# Substitutions in a minibinder against a Capnocytophaga PIN domain protein

The target was a PIN domain-containing protein from Capnocytophaga.

Target sequence: MRYLLDTNIILILFQGREKEIRKEIAEILENEKNKFFASIISLNEIIQLYRKKKIKGIDYDRYDTPLKFLKSIITQLPLITYLPFEEKHSLKVATLNFVPKHKDPNDLAIIAHAMSKKMTIISTDDLFPAYQKQGAKVIHNKR

Starting binder: QTIEEILEVVERAKNLSPEKKEELRKLVRSEDYEVFLNKQPVTGNILLIAYNKKTKSYRMYFLQQ

Predicted starting complex, target first:
Amino acid sequence: MRYLLDTNIILILFQGREKEIRKEIAEILENEKNKFFASIISLNEIIQLYRKKKIKGIDYDRYDTPLKFLKSIITQLPLITYLPFEEKHSLKVATLNFVPKHKDPNDLAIIAHAMSKKMTIISTDDLFPAYQKQGAKVIHNKR
Amino acid sequence: QTIEEILEVVERAKNLSPEKKEELRKLVRSEDYEVFLNKQPVTGNILLIAYNKKTKSYRMYFLQQ
Repeated sequence: MRYLLDTNIILILFQGREKEIRKEIAEILENEKNKFFASIISLNEIIQLYRKKKIKGIDYDRYDTPLKFLKSIITQLPLITYLPFEEKHSLKVATLNFVPKHKDPNDLAIIAHAMSKKMTIISTDDLFPAYQKQGAKVIHNKR
Repeated sequence: QTIEEILEVVERAKNLSPEKKEELRKLVRSEDYEVFLNKQPVTGNILLIAYNKKTKSYRMYFLQQ
């Protein structure tokens, strides 16, 4: 199976926050038949979160630039392939509607990216399952 | 990271069943896999990542210390 990880899942893995990962998702990660991907948009979101000091539980003295932080994520999680965001993925965004209470354009783009690649999304976001009515495949890591 | 160091970390993990520890011991000792540990400095928790050189596939395990 091919899985697309949302931004928060990437950060949970990087920090080894096992208690925030459901057992079924831990088992998916342990199965070498599975392939893991992320949108390149998630790397930009991580940079923004870093600059705002909104990433919980990291040592900002050890990771003292956003570039150093981002390179550490990439090198420490080699199982993740980052996908370029292309024109056809923007066209897919245009076919989607935000579900109620959802306004994050990066989330919509990540969902469209996964749908365009026919990948199952792994996400902690409570709003992502509602996109299944629009054709998304979602495994919700409910905390 | 030596094989012995990785095996010691696997044995100390508090979140693994005996069956999963045996699975990981086999991976660590296999010539088909490249295994490495990524230690998280704040929590001390460890990610074990195993790369299958024949299939070019990954596994990832959480190791709680």

All structures and effects on binding described here were computed, and none was tested experimentally.

## 1. N15D + F62D

N15D + F62D was predicted to be severely damaging, and no reliable complex was obtained. In the starting binder, loop residue Asn15 hydrogen-bonded to target Glu18, while Phe62 in strand 3 lay against target Leu13, Gly16, Glu18 and Ile21. Both aspartates probably brought negative charge near Glu18, and one also removed a large nonpolar surface.

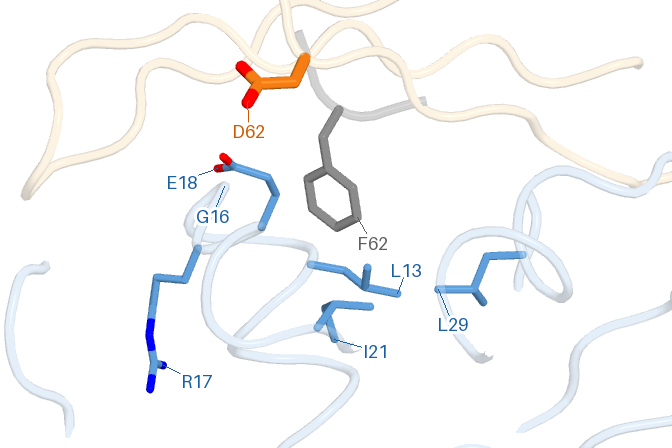
F62D near target Leu13, Gly16, Glu18 and Ile21, with the old side chain gray, the new one orange and target residues blue. The close-ups each come from a single predicted structure, whose polar contacts are dashed; the text goes by what most predictions agree on, which may be fewer bonds.

## 2. Y58H + Q64A

This mutant was a poorer predicted binder than the starting design. In strand 3, His58 kept the tyrosine's contacts with target Pro78 and Leu79, and loop residue Ala64 rested on target Glu18, which glutamine had only grazed. The contacts did not explain the decline, although a smaller, more polar ring may suit Pro78 and Leu79 less well.

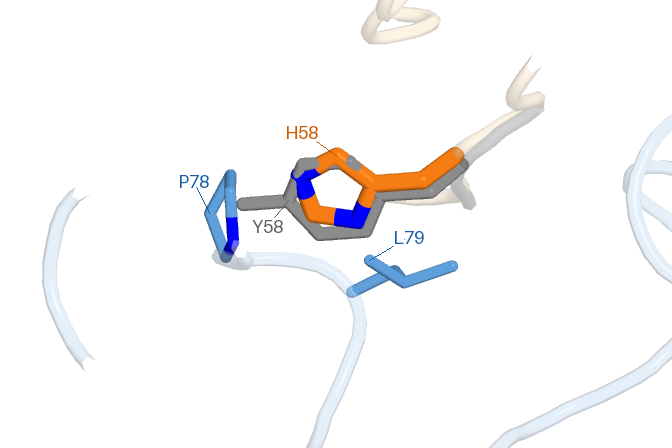
Y58H beside target Pro78 and Leu79.

## 3. R59H + M60F + F62G

These strand 3 substitutions were predicted to be highly damaging, leaving the binding mode uncertain. Binder Arg59 had formed a salt bridge with target Glu32, and Met60 had touched target Leu79 while hydrogen-bonding to Leu29, backbone to backbone. Histidine is mostly uncharged, phenylalanine is bulkier than methionine and glycine has no side chain, so any of the three could have contributed.

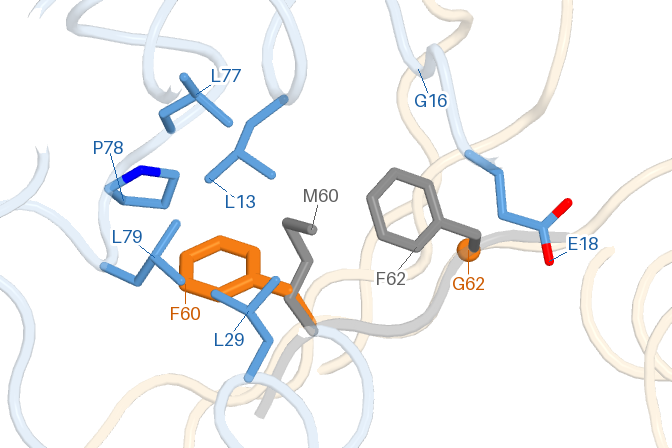
M60F and F62G overlaid on the earlier pose, near target Leu13, Leu29 and Leu79.

## 4. L47E + F62P

L47E + F62P gave a far poorer predicted binder with no dependable pose. Binder Leu47, in strand 2, had sat just within reach of target Leu13, Phe14 and Leu77, nonpolar surroundings ill suited to glutamate. Proline removed the aromatic ring at position 62 and may also have distorted strand 3.

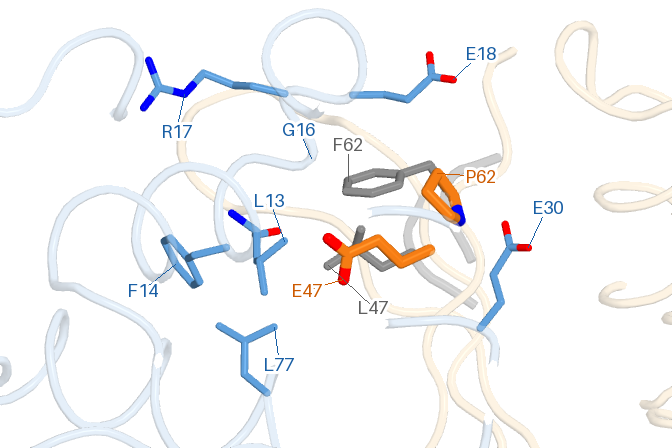
F62P and L47E overlaid on the earlier pose, near target Leu13, Phe14, Glu18 and Leu77.

## 5. N38I + Q64R

The pair was predicted to be damaging. In strand 1, Ile38 still touched target Gln76 but could not reproduce the asparagine's hydrogen bond to its backbone. Binder Arg64 gained a salt bridge to target Glu18, at the cost of approaching the like-charged Lys19. The backbone of binder Lys56 also lost its bond to target Lys35.

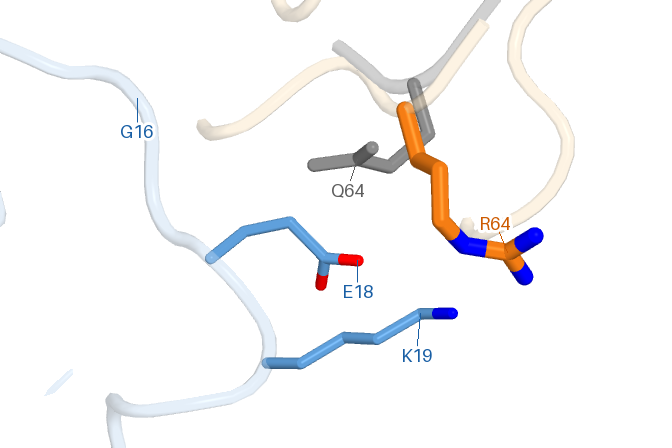
Q64R beside target Gly16, Glu18 and Lys19.

## 6. P41E + Y58I

A poorer predicted binder resulted from P41E + Y58I. Loop residue Glu41 turned the proline's contact with target Arg62 into a salt bridge and hydrogen-bonded to target Tyr63. Binder Ile58, however, reached only target Leu79, and Ser57 lost its bond to target Lys35. These losses, including the tyrosine's cover over target Pro78, may have outweighed the gains.

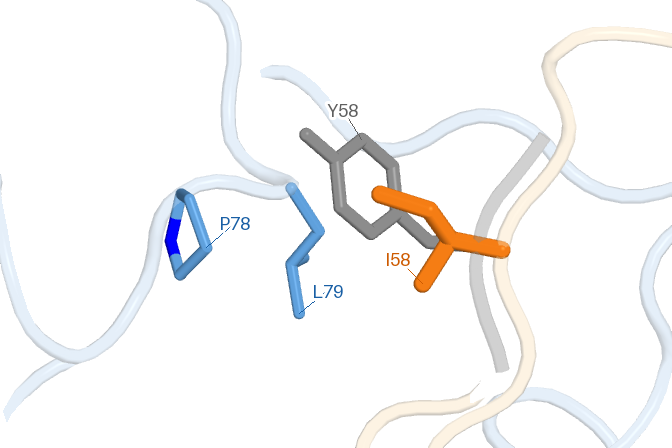
Y58I beside target Pro78 and Leu79.

## 7. Y61N + F62K

This strand 3 mutant was predicted to be strongly damaging. Asn61 added a hydrogen bond to target Glu30, on which the tyrosine had rested. Binder Lys62 kept contact with target Glu18 but gave up Leu13, Gly16 and Ile21, suggesting that complementary charge could not replace nonpolar packing. The salt bridge from binder Arg59 to target Glu32 also disappeared.

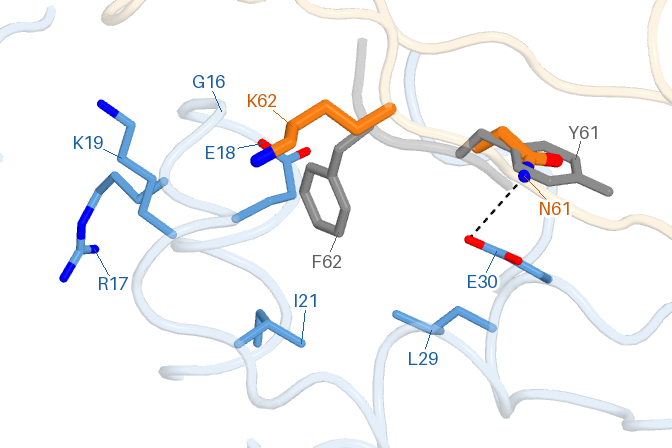
F62K and Y61N near target Gly16, Glu18, Ile21 and Glu30.

## 8. Q40K + V42E + Q64R

The triple substitution was predicted to be advantageous, and the mutant became the current lead. In strand 1, Lys40 retained the glutamine's hydrogen bond to the target Phe14 backbone, extended its packing to Gly16 and bonded to Gln76. Loop residue Glu42 settled against target Gln15 and Ile58, whereas valine had made only marginal contacts. Binder Arg64 paired with target Glu18, and Thr43 engaged target Gly16 and Arg17. Wider coverage of this region plausibly helped, though no substitution could be credited alone.

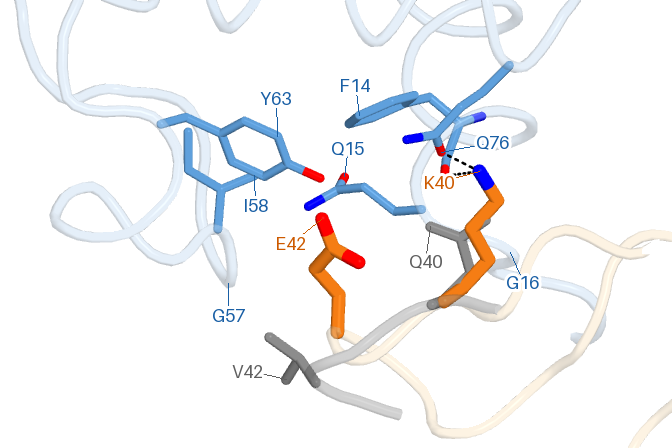
Q40K and V42E near target Phe14, Gln15, Ile58 and Gln76.

## 9. K20D + E42F

Relative to the current lead, this was a much poorer predicted binder, and it could not be placed reliably. Lys20, in binder helix 2, had formed a salt bridge with target Glu30, which aspartate would be expected to repel. Phenylalanine may also have been too bulky for the space binder Glu42 occupied beside target Gln15 and Ile58.

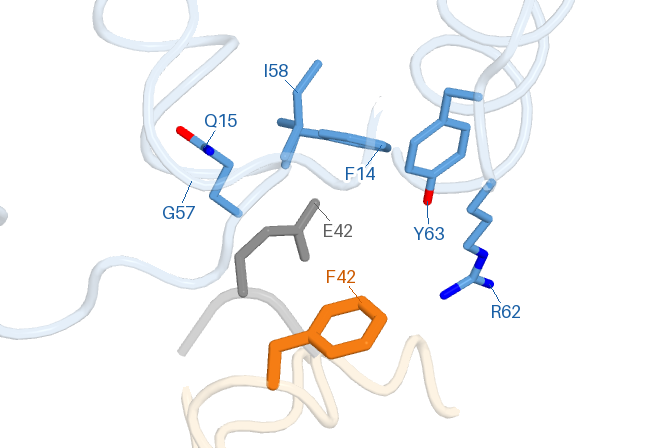
E42F overlaid on the earlier pose, near target Gln15, Gly57 and Ile58.

## 10. L27F + N38Q

L27F + N38Q was predicted to be tolerated, and the current lead was retained. Position 27, in helix 2, made no persistent target contact with either side chain. Binder Gln38 preserved the hydrogen bond to the target Gln76 backbone and added packing, as might be expected of a longer amide, without evident benefit.

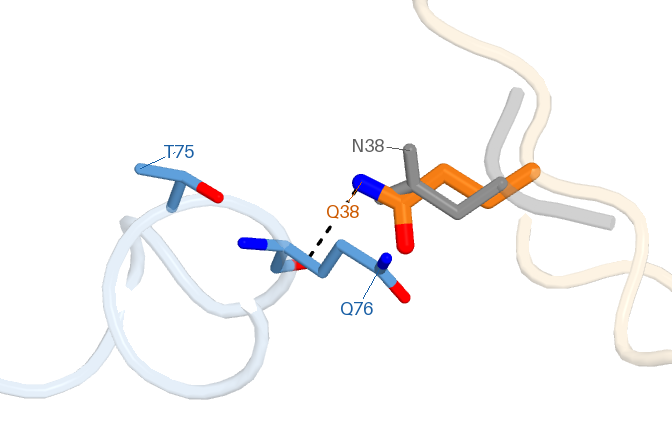
N38Q beside target Thr75 and Gln76.

## 11. L47M + Y61E

These substitutions were predicted to be damaging. Binder Met47 reached target Leu13 and Leu77 more fully than leucine had, but Glu61 placed a negative charge beside target Glu30. Repulsion may have unsettled the neighboring residues, since binder Arg59 lost its salt bridge to target Glu32 and Phe62 lost contact with target Ile21.

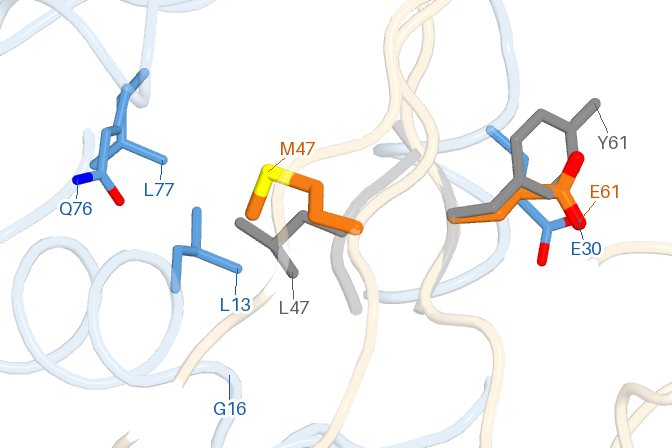
L47M and Y61E near target Leu13, Glu30 and Leu77.

## 12. I49H + R59N + Y61I

The mutant was a poorer predicted binder. In strand 2, His49 added target Leu79 to the isoleucine's Pro78 contact, and binder Ile61 stayed against target Glu30. Binder Asn59 bonded to the Glu30 backbone but forfeited the salt bridge to target Glu32. Losing a positive charge at this acidic patch was one plausible cause.

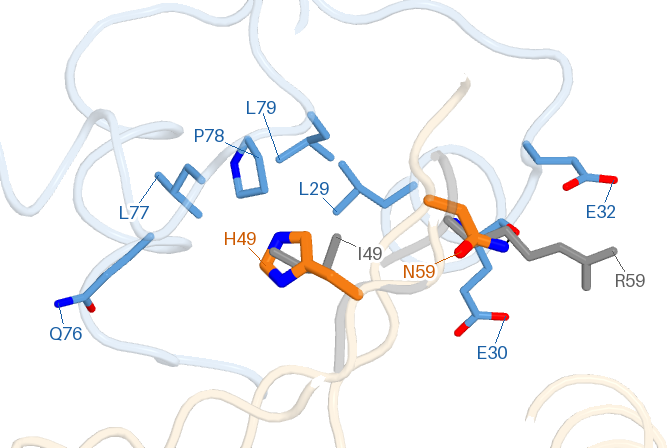
R59N and I49H near target Glu30, Glu32, Pro78 and Leu79.

## 13. T43V + I49F

Predicted binding was essentially unchanged by T43V + I49F, so the current lead stood. Binder Phe49 spread from target Pro78 onto Leu77, and Phe36 gained contact with Pro78. Loop residue Val43, lacking a hydroxyl, lost the threonine's bonds to the backbones of target Gln15 and Gly16. The gain and loss may have cancelled.

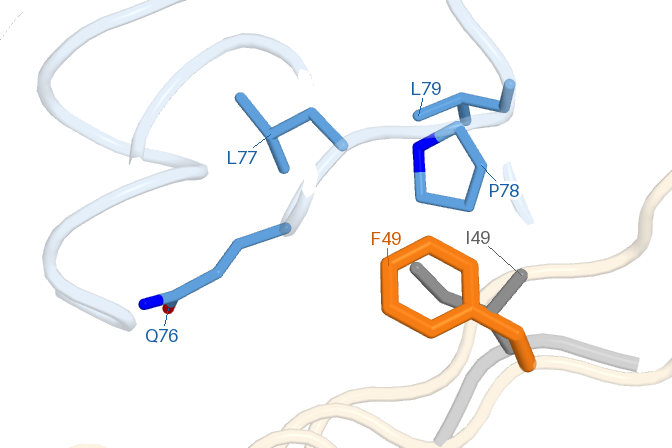
I49F beside target Leu77, Pro78 and Leu79.

## 14. E42V + S57G

This pair was predicted to be tolerated and was not carried forward. Binder Val42 touched target Gly57 instead of Gln15 and Ile58. In strand 3, glycine gave up the serine's hydrogen bond to target Lys35, while binder Thr55 gained one to target Glu32. Neither original side chain appeared essential.

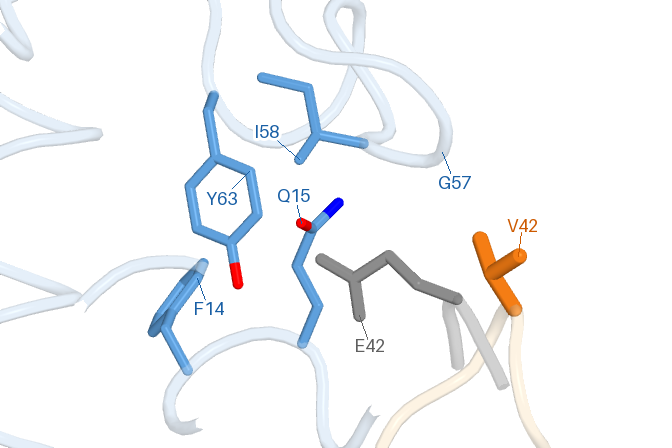
E42V near target Gln15, Gly57 and Ile58.

## 15. N38I + I49F

N38I + I49F produced a better predicted binder, which became the current lead. Binder Ile38 exchanged a hydrogen bond for packing against target Gln76, Phe49 covered target Leu77 and Pro78, and Phe36 again met Pro78. Together they probably formed a broader nonpolar face for this target loop, this time with binder Thr43 intact. Neither substitution had yielded an improvement with its earlier partner, so context appeared to matter.

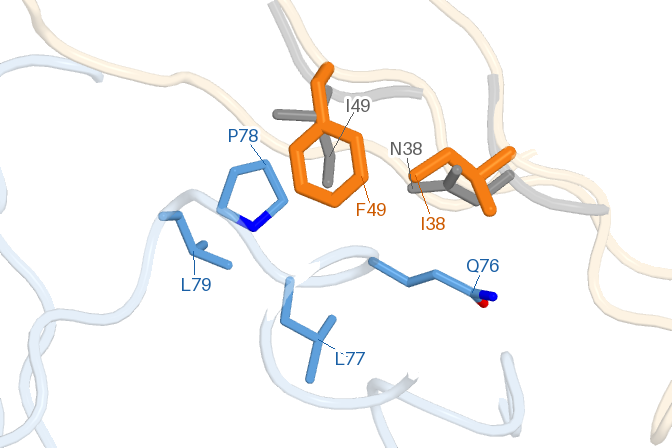
I49F and N38I beside target Gln76, Leu77 and Pro78.

## 16. K40A + N52M + F62W

The combination was predicted to be severely damaging. Binder Ala40 lost the lysine's hydrogen bonds to target Phe14 and Gln76, and Met52 in strand 2 lost the asparagine's bond to target Glu32. Binder Trp62 remained on target Leu13, Gly16 and Glu18 but missed Ile21, hinting that a larger ring fitted less well. The three effects could not be separated.

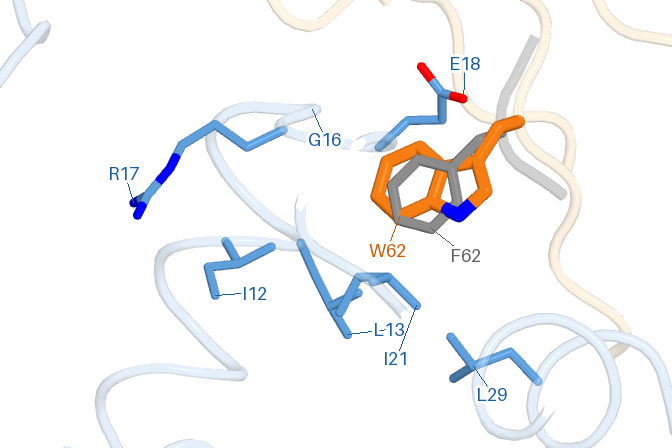
F62W near target Leu13, Gly16, Glu18 and Ile21.

## 17. K20Y + N45R + R64P

This mutant was a far poorer predicted binder. Binder Tyr20 replaced the salt bridge to target Glu30 with a hydrogen bond. In strand 2, Arg45 took over the pairing with target Glu18 that Pro64 could not make, but lost the asparagine's bond to the target Gly16 backbone. Binder Lys40 and Glu42 also shed contacts, suggesting a wider disturbance.

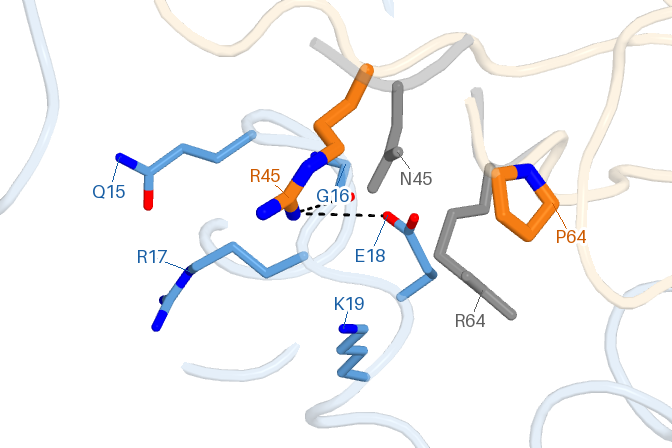
N45R and R64P near target Gly16, Glu18 and Lys19.

## 18. K20T + Y33H + L47I

K20T + Y33H + L47I was predicted to be damaging. Binder Thr20, short and uncharged, no longer engaged target Glu30. In strand 1, His33 kept the tyrosine's hydrogen bond to target Glu32 but not its packing, and binder Ile47 remained peripheral, as leucine had been. A weaker hold on the two glutamates was a likely contributor.

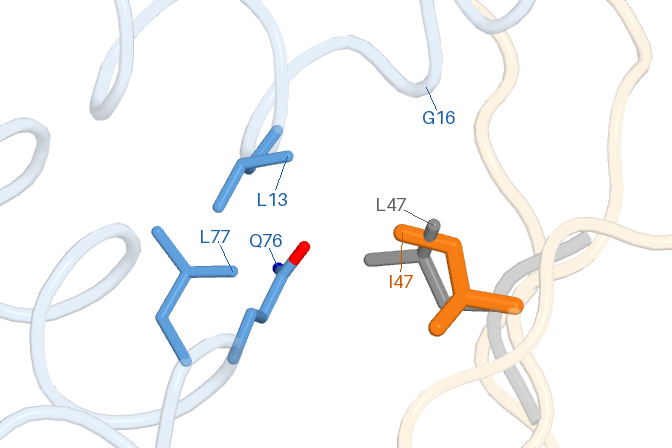
L47I near target Leu13, Gly16 and Leu77.

## Final design and target preferences

The best design was mutant 15, carrying N38I + Q40K + V42E + I49F + Q64R. It was a far better predicted binder than the starting design, with a confidently modeled interface.

Final binder: QTIEEILEVVERAKNLSPEKKEELRKLVRSEDYEVFLIKKPETGNILLFAYNKKTKSYRMYFLRQ

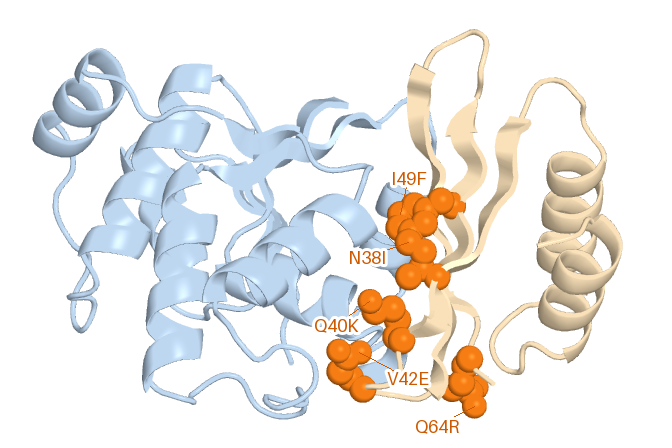
The final complex, with the target pale blue, the binder pale orange and side chains that differ from the start shown as orange spheres.

Because substitutions were always combined, preferences at single positions remained inferences. The predictions most consistently favored Phe at binder position 62, against target Leu13, Gly16 and Ile21. Every mutant replacing it, whether with Asp, Gly, Pro, Lys or Trp, fared far worse.

Along target Gln76 to Leu79, they favored nonpolar and aromatic cover from binder Phe36, Ile38, Phe49, Tyr58 and Met60, the last also anchoring strand 3 to the target Leu29 backbone. At target Glu30 and Glu32, they favored positive charges at binder positions 20 and 59, supported by Tyr33, Asn52 and Tyr61. Around target Phe14 to Glu18, they favored hydrogen-bond donors to the backbone at binder positions 40, 43 and 45, with Arg64 facing Glu18.

Binder positions 27, 42 and 57 appeared more permissive. The predictions argued against acidic side chains facing the target's glutamates, smaller residues at binder position 58, and trading away nonpolar packing for an extra hydrogen bond or salt bridge.